Designing a minibinder for Hypoxic response protein 1

The target is Hypoxic response protein 1, with this sequence: MTRRIREVMSPGAVAVEPMTTVERAALLMREHDIGDVLVAYDCDLFGVLTDRDIVVRTLAAGLDPHTTTVGRVCSRPPVLTLTPEDTTDHAVELMRRHGLRRLPVVEHGGCPVGFISLGDLAAVEDPHSALAEISAARPNH

The binding site consists mostly of loops, mixing prolines and aromatic rings with charged side chains. The starting binder has 64 residues: PSDEIFEKLNPIQQKFFEKHPDYYKEYQKLVKLHEQSLSNTEEEIEEIFKNFHKIKKLIRKEAQ

Computed backbone of the complex, before any changes:
Amino acid sequence: MTRRIREVMSPGAVAVEPMTTVERAALLMREHDIGDVLVAYDCDLFGVLTDRDIVVRTLAAGLDPHTTTVGRVCSRPPVLTLTPEDTTDHAVELMRRHGLRRLPVVEHGGCPVGFISLGDLAAVEDPHSALAEISAARPNH
Amino acid sequence: PSDEIFEKLNPIQQKFFEKHPDYYKEYQKLVKLHEQSLSNTEEEIEEIFKNFHKIKKLIRKEAQ
């Protein structure tokens, strides 16, 4: 399957500046029902903070989320990214090679414009696959 | 190491750093400093990200 990332990506991304607290990032994850936020200044992407980073690199490290910044605990730069002009085959290859389930999408010049996930890719390639159906389903709670 | 760092950069960043090896050395230093981020002070983290931002602004400016 060969499409452009702009055709399948989730537009927009929740981003915080590096000196934002871990607590604030966690509140944003809850508010938006997401497990990742971007760490960026304006149009410069520096990192990704995951809920795993909050647990493993903050709480388990004995750090206080009220005062610890996301820049301290986020994933190490550089961040693998895609552009809207990249192909879905390239996205799958990067995810497979690096064991990633999501990648940020940035415009030329570096500005974050969205995210693409395995679920986004699976829905386009085979909307009836188990992965696409799981990704499309919401819990009945 | 630097080879792993370079391979993760996008083509615009790679082209800039091939043209400007002094900035690539500075970028590598910043990545190494961030690797120790759990033992850094928050002031040190702020300085690291200010310097990352300076380099990213230069890349953006040259790419225009």
């Amino acid at each position: 399957m060969t499409r452009r990332i702009r055709e399948v990506m989730s537009p927009g991304a929740v981003a915080v500046e590096p000196m934002t607290t871990v607590e604030r990032a966690a509140l944003l994850m809850r508010e938006h029902d997401i497990g990742d936020v971007l760490v960026a200044y304006d149009c410069d992407l520096f990192g990704v903070l995951t809920d795993r980073d909050i647990v493993v690199r903050t709480l388990a490290a004995g750090l206080d989320p009220h005062t610890t910044t996301v820049g301290r605990v986020c994933s190490r730069p550089p961040v693998l990214t895609l552009t809207p002009e990249d192909t879905t085959d390239h996205a799958v290859e990067l995810m497979r090679r690096h064991g990633l389930r999501r990648l940020p999408v940035v415009e030329h010049g570096g500005c974050p414009v969205g995210f693409i996930s395995l679920g986004d890719l699976a829905a386009v390639e085979d909307p009836h696959s188990a992965l696409a159906e799981i990704s499309a389903a919401r819990p009945n709670h | 190491p630097s080879d792993e760092i370079f391979e993760k950069l996008n083509p615009i960043q790679q082209k800039f750093f091939e043209k400007h090896p002094d900035y690539y050395k500075e970028y590598q230093k910043l990545v190494k400093l961030h690797e120790q981020s759990l033992s850094n002070t928050e002031e040190e983290i702020e300085e690291i990200f200010k310097n990352f931002h300076k380099i990213k602004k230069l890349i953006r400016k040259e790419a225009q």

Every structure and outcome here is a computer prediction, not a measurement. Each round mutates the current lead, the best binder so far, beginning with this one.

Q: Binder helix 4 rests Phe49 against target Pro18, Phe46 and Gly71, while its Lys56 touches target Asp44 and Phe46 and hydrogen-bonds to the target's Leu45 backbone. What do Phe49His and Lys56Arg do?

A: Predicted binding is reduced. His49 adds a hydrogen bond to the target's Gly71 backbone, but Arg56 leaves target Phe46, and binder Glu35 loses its salt bridge with target Arg76. Neither mutation can be blamed alone.

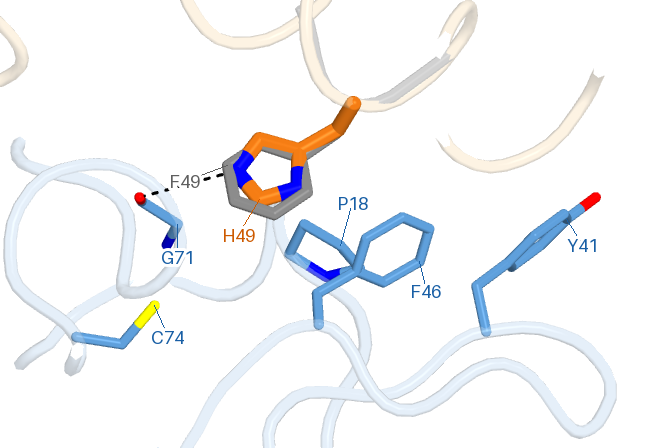
Phe49His, with the old side chain gray, the new one orange, and target residues including Pro18, Phe46 and Gly71 blue. Only one of the repeated predictions is pictured each time, with dashes for its possible hydrogen bonds; the discussion ignores those that don't recur across predictions.

Q: What if Phe49Asp alone replaces that ring beside target Pro18 and Phe46?

A: The modelled interaction gets much weaker, and no reliable bound arrangement emerges. Burying a charge on this nonpolar patch is probably costly.

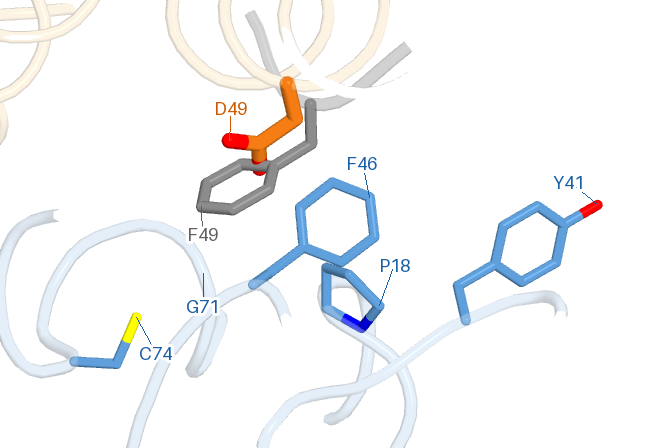
Phe49Asp beside target Pro18, Phe46 and Gly71.

Q: Binder Arg60, in helix 4, forms a salt bridge with target Asp44. How does Arg60Leu fare?

A: It is predicted to be about neutral. Leu60 makes no lasting contact, but binder Lys56 now pairs with target Asp44, which may compensate.

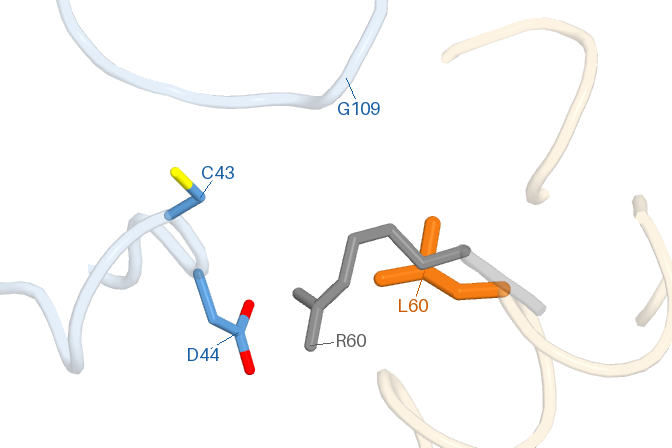
Arg60Leu near target Cys43, Asp44 and Gly109.

Q: Nearby, binder Lys57 only grazes target Asp44. What follows from Lys57Arg?

A: Predicted binding is essentially unchanged. Arg57 finds no steady partner, so this position seems peripheral.

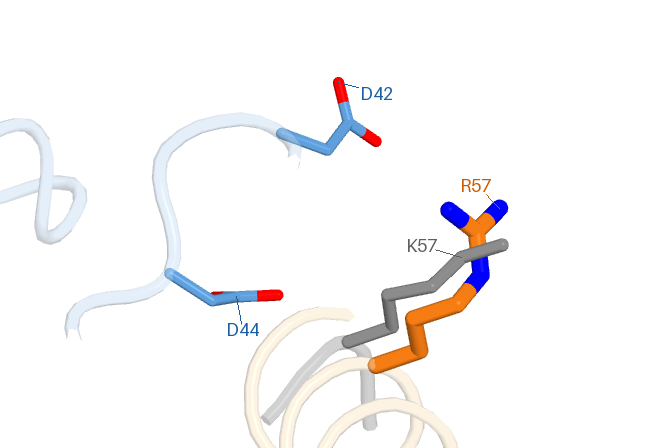
Lys57Arg near target Asp42 and Asp44.

Q: Binder loop residue Asn10 has no stable contact, whereas Phe49 covers target Pro18 and Phe46. What about Asn10Ile with Phe49Arg?

A: This is a far poorer predicted binder, which cannot be placed with confidence. A charge at position 49 is again a plausible cause, though Ile10 may contribute.

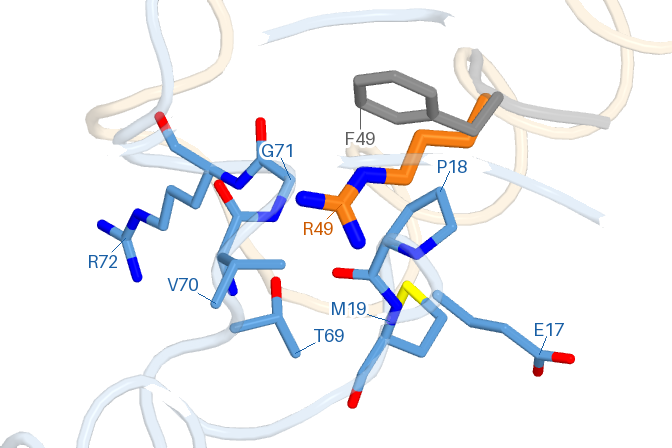
Phe49Arg laid onto the earlier design's pose, near target Pro18, Met19 and Gly71.

Q: In binder helix 3, Tyr27 brushes target Pro77 and Pro78, and the Leu38 backbone hydrogen-bonds to target Arg72. What comes of Tyr27Leu with Leu38Val?

A: Predicted binding falls sharply, leaving no dependable pose. Valine's branching may unsettle the helix, or the tyrosine may support the fold, but there are no contacts to tell us.

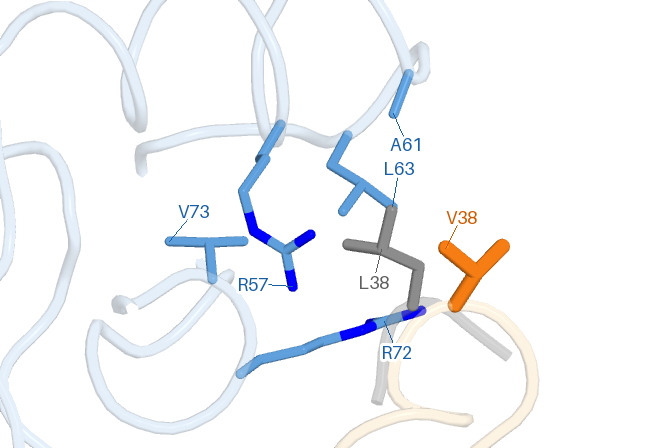
Leu38Val laid onto the earlier design's pose, near target Arg57, Leu63 and Arg72.

Q: How does Phe49Ser do, swapping the ring on target Pro18, Phe46 and Gly71 for a small polar group?

A: The modelled interaction stays about as strong. Ser49 still touches target Pro18 and Phe46 and hydrogen-bonds to target Tyr41. The ring thus appears replaceable by a suitable uncharged residue, although the current lead keeps Phe49.

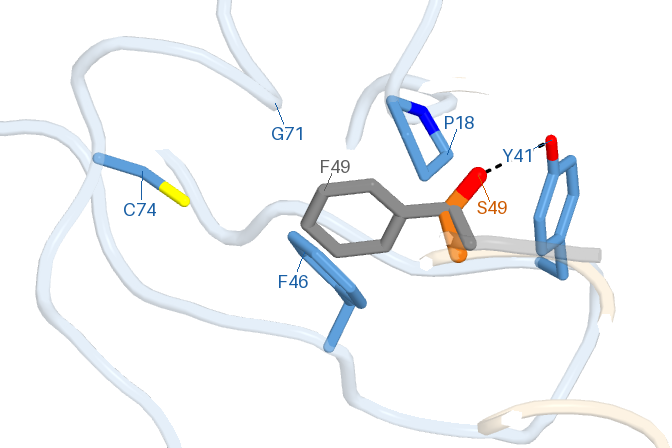
Phe49Ser beside target Pro18, Tyr41 and Phe46.

Q: Binder His34, in helix 3, hydrogen-bonds to the target's Gly71 backbone and leans on its Pro77. What does His34Asn do?

A: It is predicted to diminish binding. Asn34 trades both contacts for a backbone hydrogen bond to target Arg76, whose salt bridge with binder Glu35 disappears. Histidine probably fits because its ring can both pack and bond.

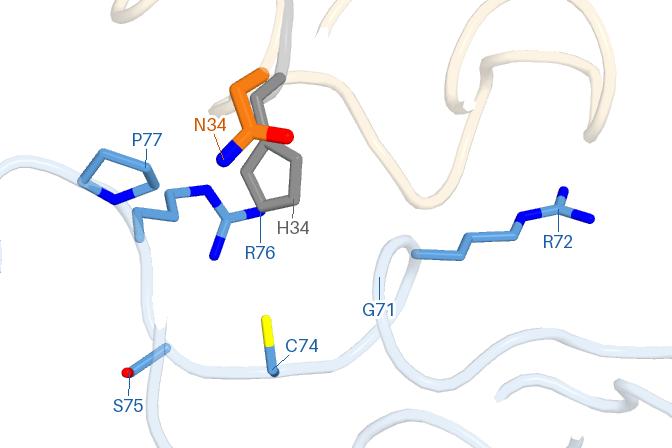
His34Asn among target Gly71, Arg76 and Pro77.

Q: Binder Glu42, in helix 4, touches target Thr68, hydrogen-bonds to target Thr69 and forms a salt bridge with target Arg72, which also holds the binder's Leu38 backbone. What happens with Leu38Pro and Glu42Pro?

A: The modelled interaction gets weaker. Pro38 keeps the backbone bond, but Pro42 merely skims target Met19, and binder Asn40 lets go of target Arg72. Lost charge pairing or proline's rigidity could be responsible.

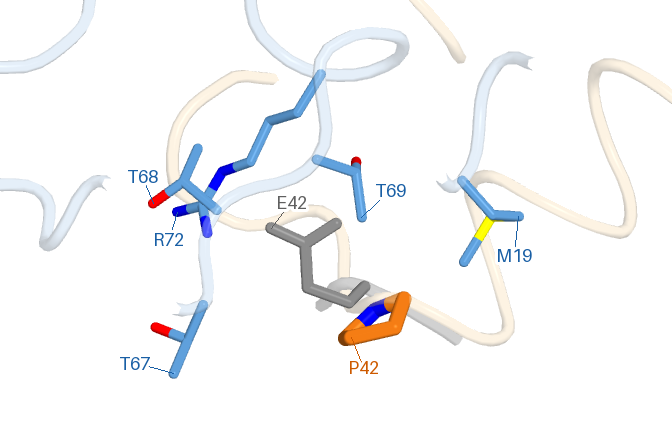
Glu42Pro near target Met19, Thr69 and Arg72.

Q: And if the same two partners of target Arg72 undergo Leu38Tyr and Glu42Tyr?

A: Predicted binding is reduced. Tyr38 reaches target Leu63, and Tyr42 lies against target Met19 and Thr69. This packing apparently cannot replace the glutamate's salt bridge and hydrogen bonds.

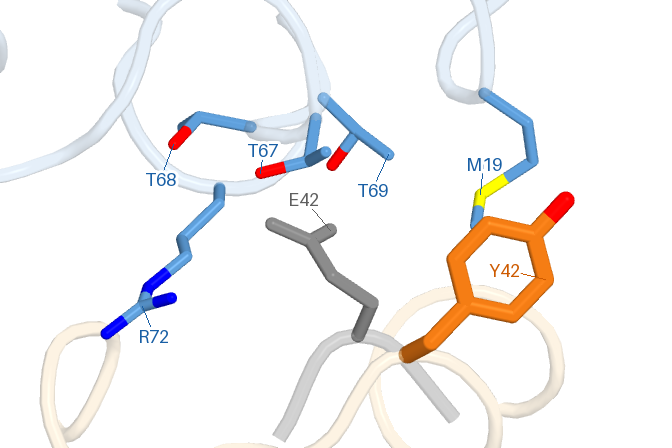
Glu42Tyr near target Met19, Thr69 and Arg72.

Q: Binder His53, in helix 4, meets target Tyr41 and Phe46 and hydrogen-bonds to target Asp44. What if His53Tyr accompanies Glu42Ser, at the contact with target Thr69 and Arg72?

A: The pair is predicted to be deleterious. Tyr53 retains the aromatic contacts and bonds to target Asp42 instead, while Ser42 hardly reaches the target. The missing glutamate is a suspect, though its effect is not isolated.

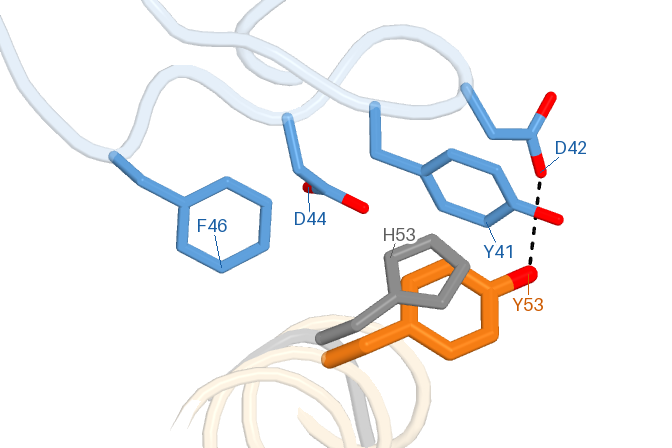
His53Tyr among target Tyr41, Asp42, Asp44 and Phe46.

Q: Binder loop residue Asn40 bonds through its backbone to target Arg72, the partner of binder Glu42. How do Asn40Ile and Glu42Tyr fare?

A: They give a much poorer predicted binder, with no trustworthy placement. Disturbing two neighbors of that arginine may undo the surrounding polar network.

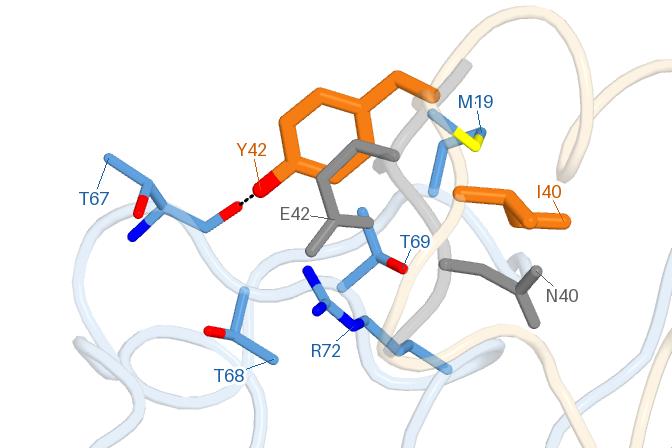
Glu42Tyr and Asn40Ile near target Thr69 and Arg72.

Q: In binder helix 4, Ile45 contacts target Gly71 and Arg72, while Lys50 has no regular partner. What do Ile45Leu and Lys50Leu bring?

A: Predicted binding is improved, and this variant replaces the starting design as the current lead. Leu45 stays on target Arg72, now joined by packing from binder Leu38, and Leu50 meets target Tyr41. Covering that ring with a nonpolar side chain may help, but either mutation could drive the gain.

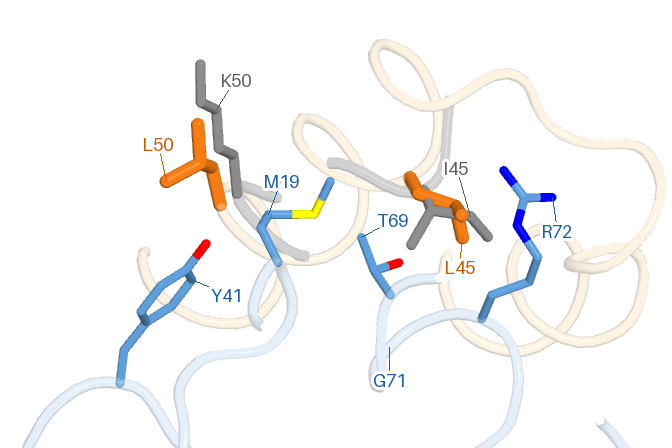
Ile45Leu and Lys50Leu with target Tyr41, Gly71 and Arg72.

Q: Binder Ile12, in helix 2, sits against target His108. What is the effect of Ile12Asn?

A: The modelled interaction weakens. Asn12 only brushes target His108 and Gly109, suggesting that nonpolar packing matters at this edge.

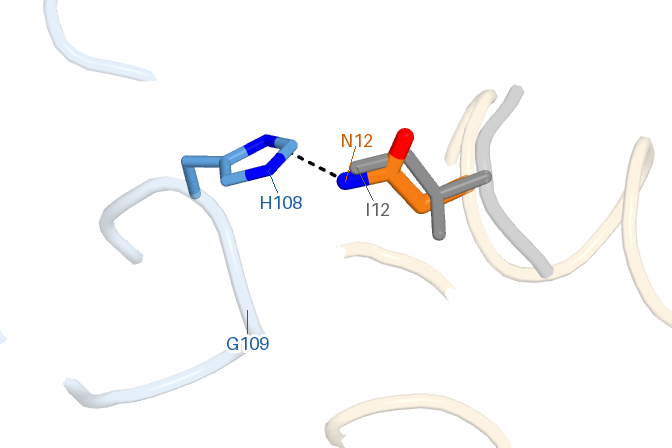
Ile12Asn beside target His108 and Gly109.

Q: Binder Gln36, in helix 3, has no persistent contact, while Lys56 engages target Asp44, Leu45 and Phe46. What about Gln36Asn with Lys56Met?

A: Together they are predicted to boost binding, and both join the current lead. Asn36 remains free, and Met56 touches only target Asp44, so the contacts do not explain the gain. Perhaps methionine is easier to shield from water than a charged side chain.

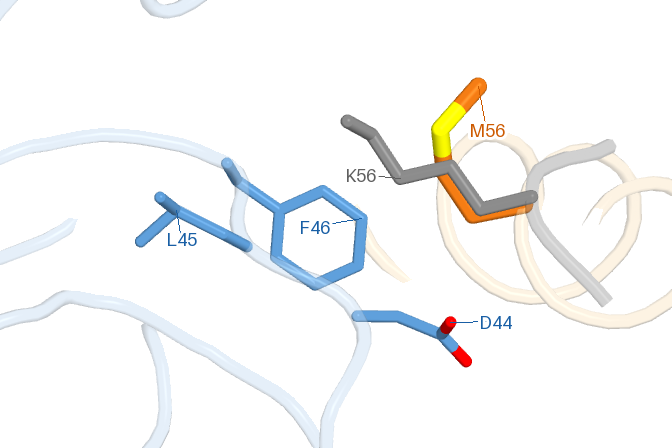
Lys56Met beside target Asp44, Leu45 and Phe46.

Q: In the current lead, binder Leu45 touches target Met19, Gly71 and Arg72, and Met56 touches target Asp44. What if Leu45Ile and Met56Lys restore the original residues?

A: Predicted binding is greatly reduced. Several hydrogen bonds return, but Ile45 misses target Met19, and binder Leu38 stops packing against target Arg72. Leu45, Met56 or both seem important, and extra hydrogen bonds are no guarantee of a gain.

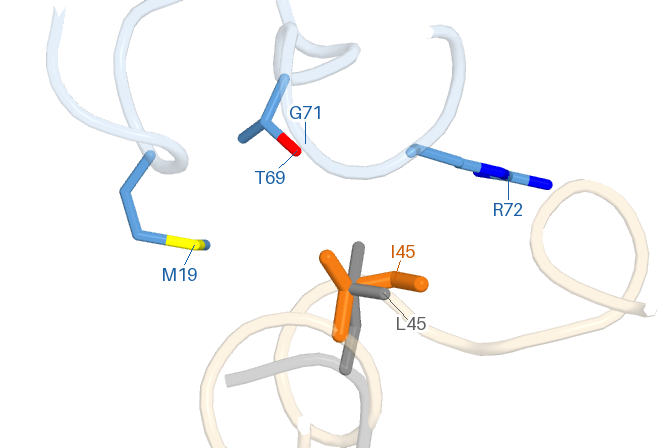
Leu45Ile among target Met19, Gly71 and Arg72.

Q: Binder Phe52, in helix 4, spans target Phe46 and Pro77. What does Phe52Leu do?

A: It yields a better predicted binder, which becomes the current lead. Leu52 keeps only target Phe46, while binder Tyr27 settles against target Pro78. The smaller side chain may let its neighbors fit more closely.

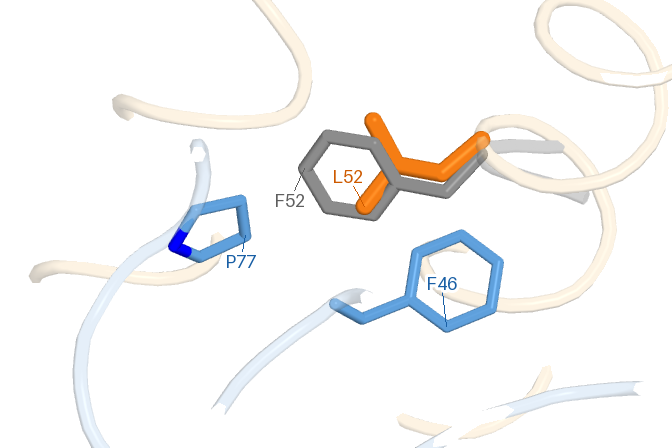
Phe52Leu beside target Phe46 and Pro77.

The best design overall carries Gln36Asn, Ile45Leu, Lys50Leu, Phe52Leu and Lys56Met. Its interface is confidently modelled, and its predicted binding is far better than at the start. Its sequence is: PSDEIFEKLNPIQQKFFEKHPDYYKEYQKLVKLHENSLSNTEEELEEIFLNLHKIMKLIRKEAQ

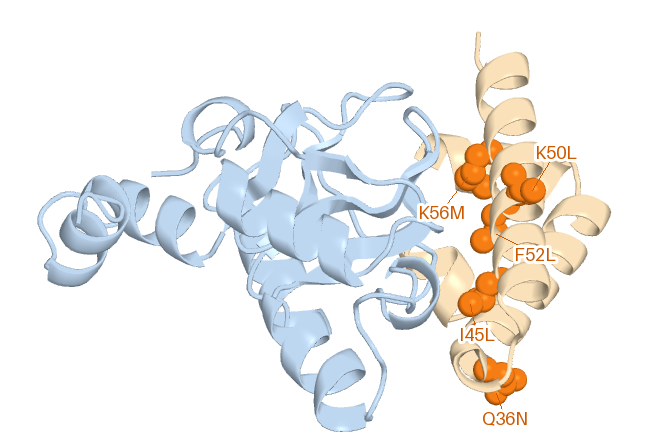
The final complex, with the target pale blue, the binder pale orange and the mutated side chains as orange spheres.

The predictions favor a binder whose helix 4 covers target Pro18, Tyr41 and Phe46 with uncharged side chains: Phe49, Leu50, Leu52 and His53. Leucine is preferred to phenylalanine at 52, and serine is tolerated at 49. Binder Leu45, Leu50 and Met56 are favored, though each is tested only alongside another mutation.

They also favor a polar network around target Arg72, built from binder Glu42 and the backbones of binder Ser37, Leu38 and Asn40. Beyond it, binder His34 bridges target Gly71 and Pro77, binder Glu35 pairs with target Arg76, and nonpolar binder Ile12 covers target His108. Binder positions 57 and 60 look permissive. The predictions argue against a charge at 49, asparagine at 12 or 34, and combinations that replace Glu42 or Leu38.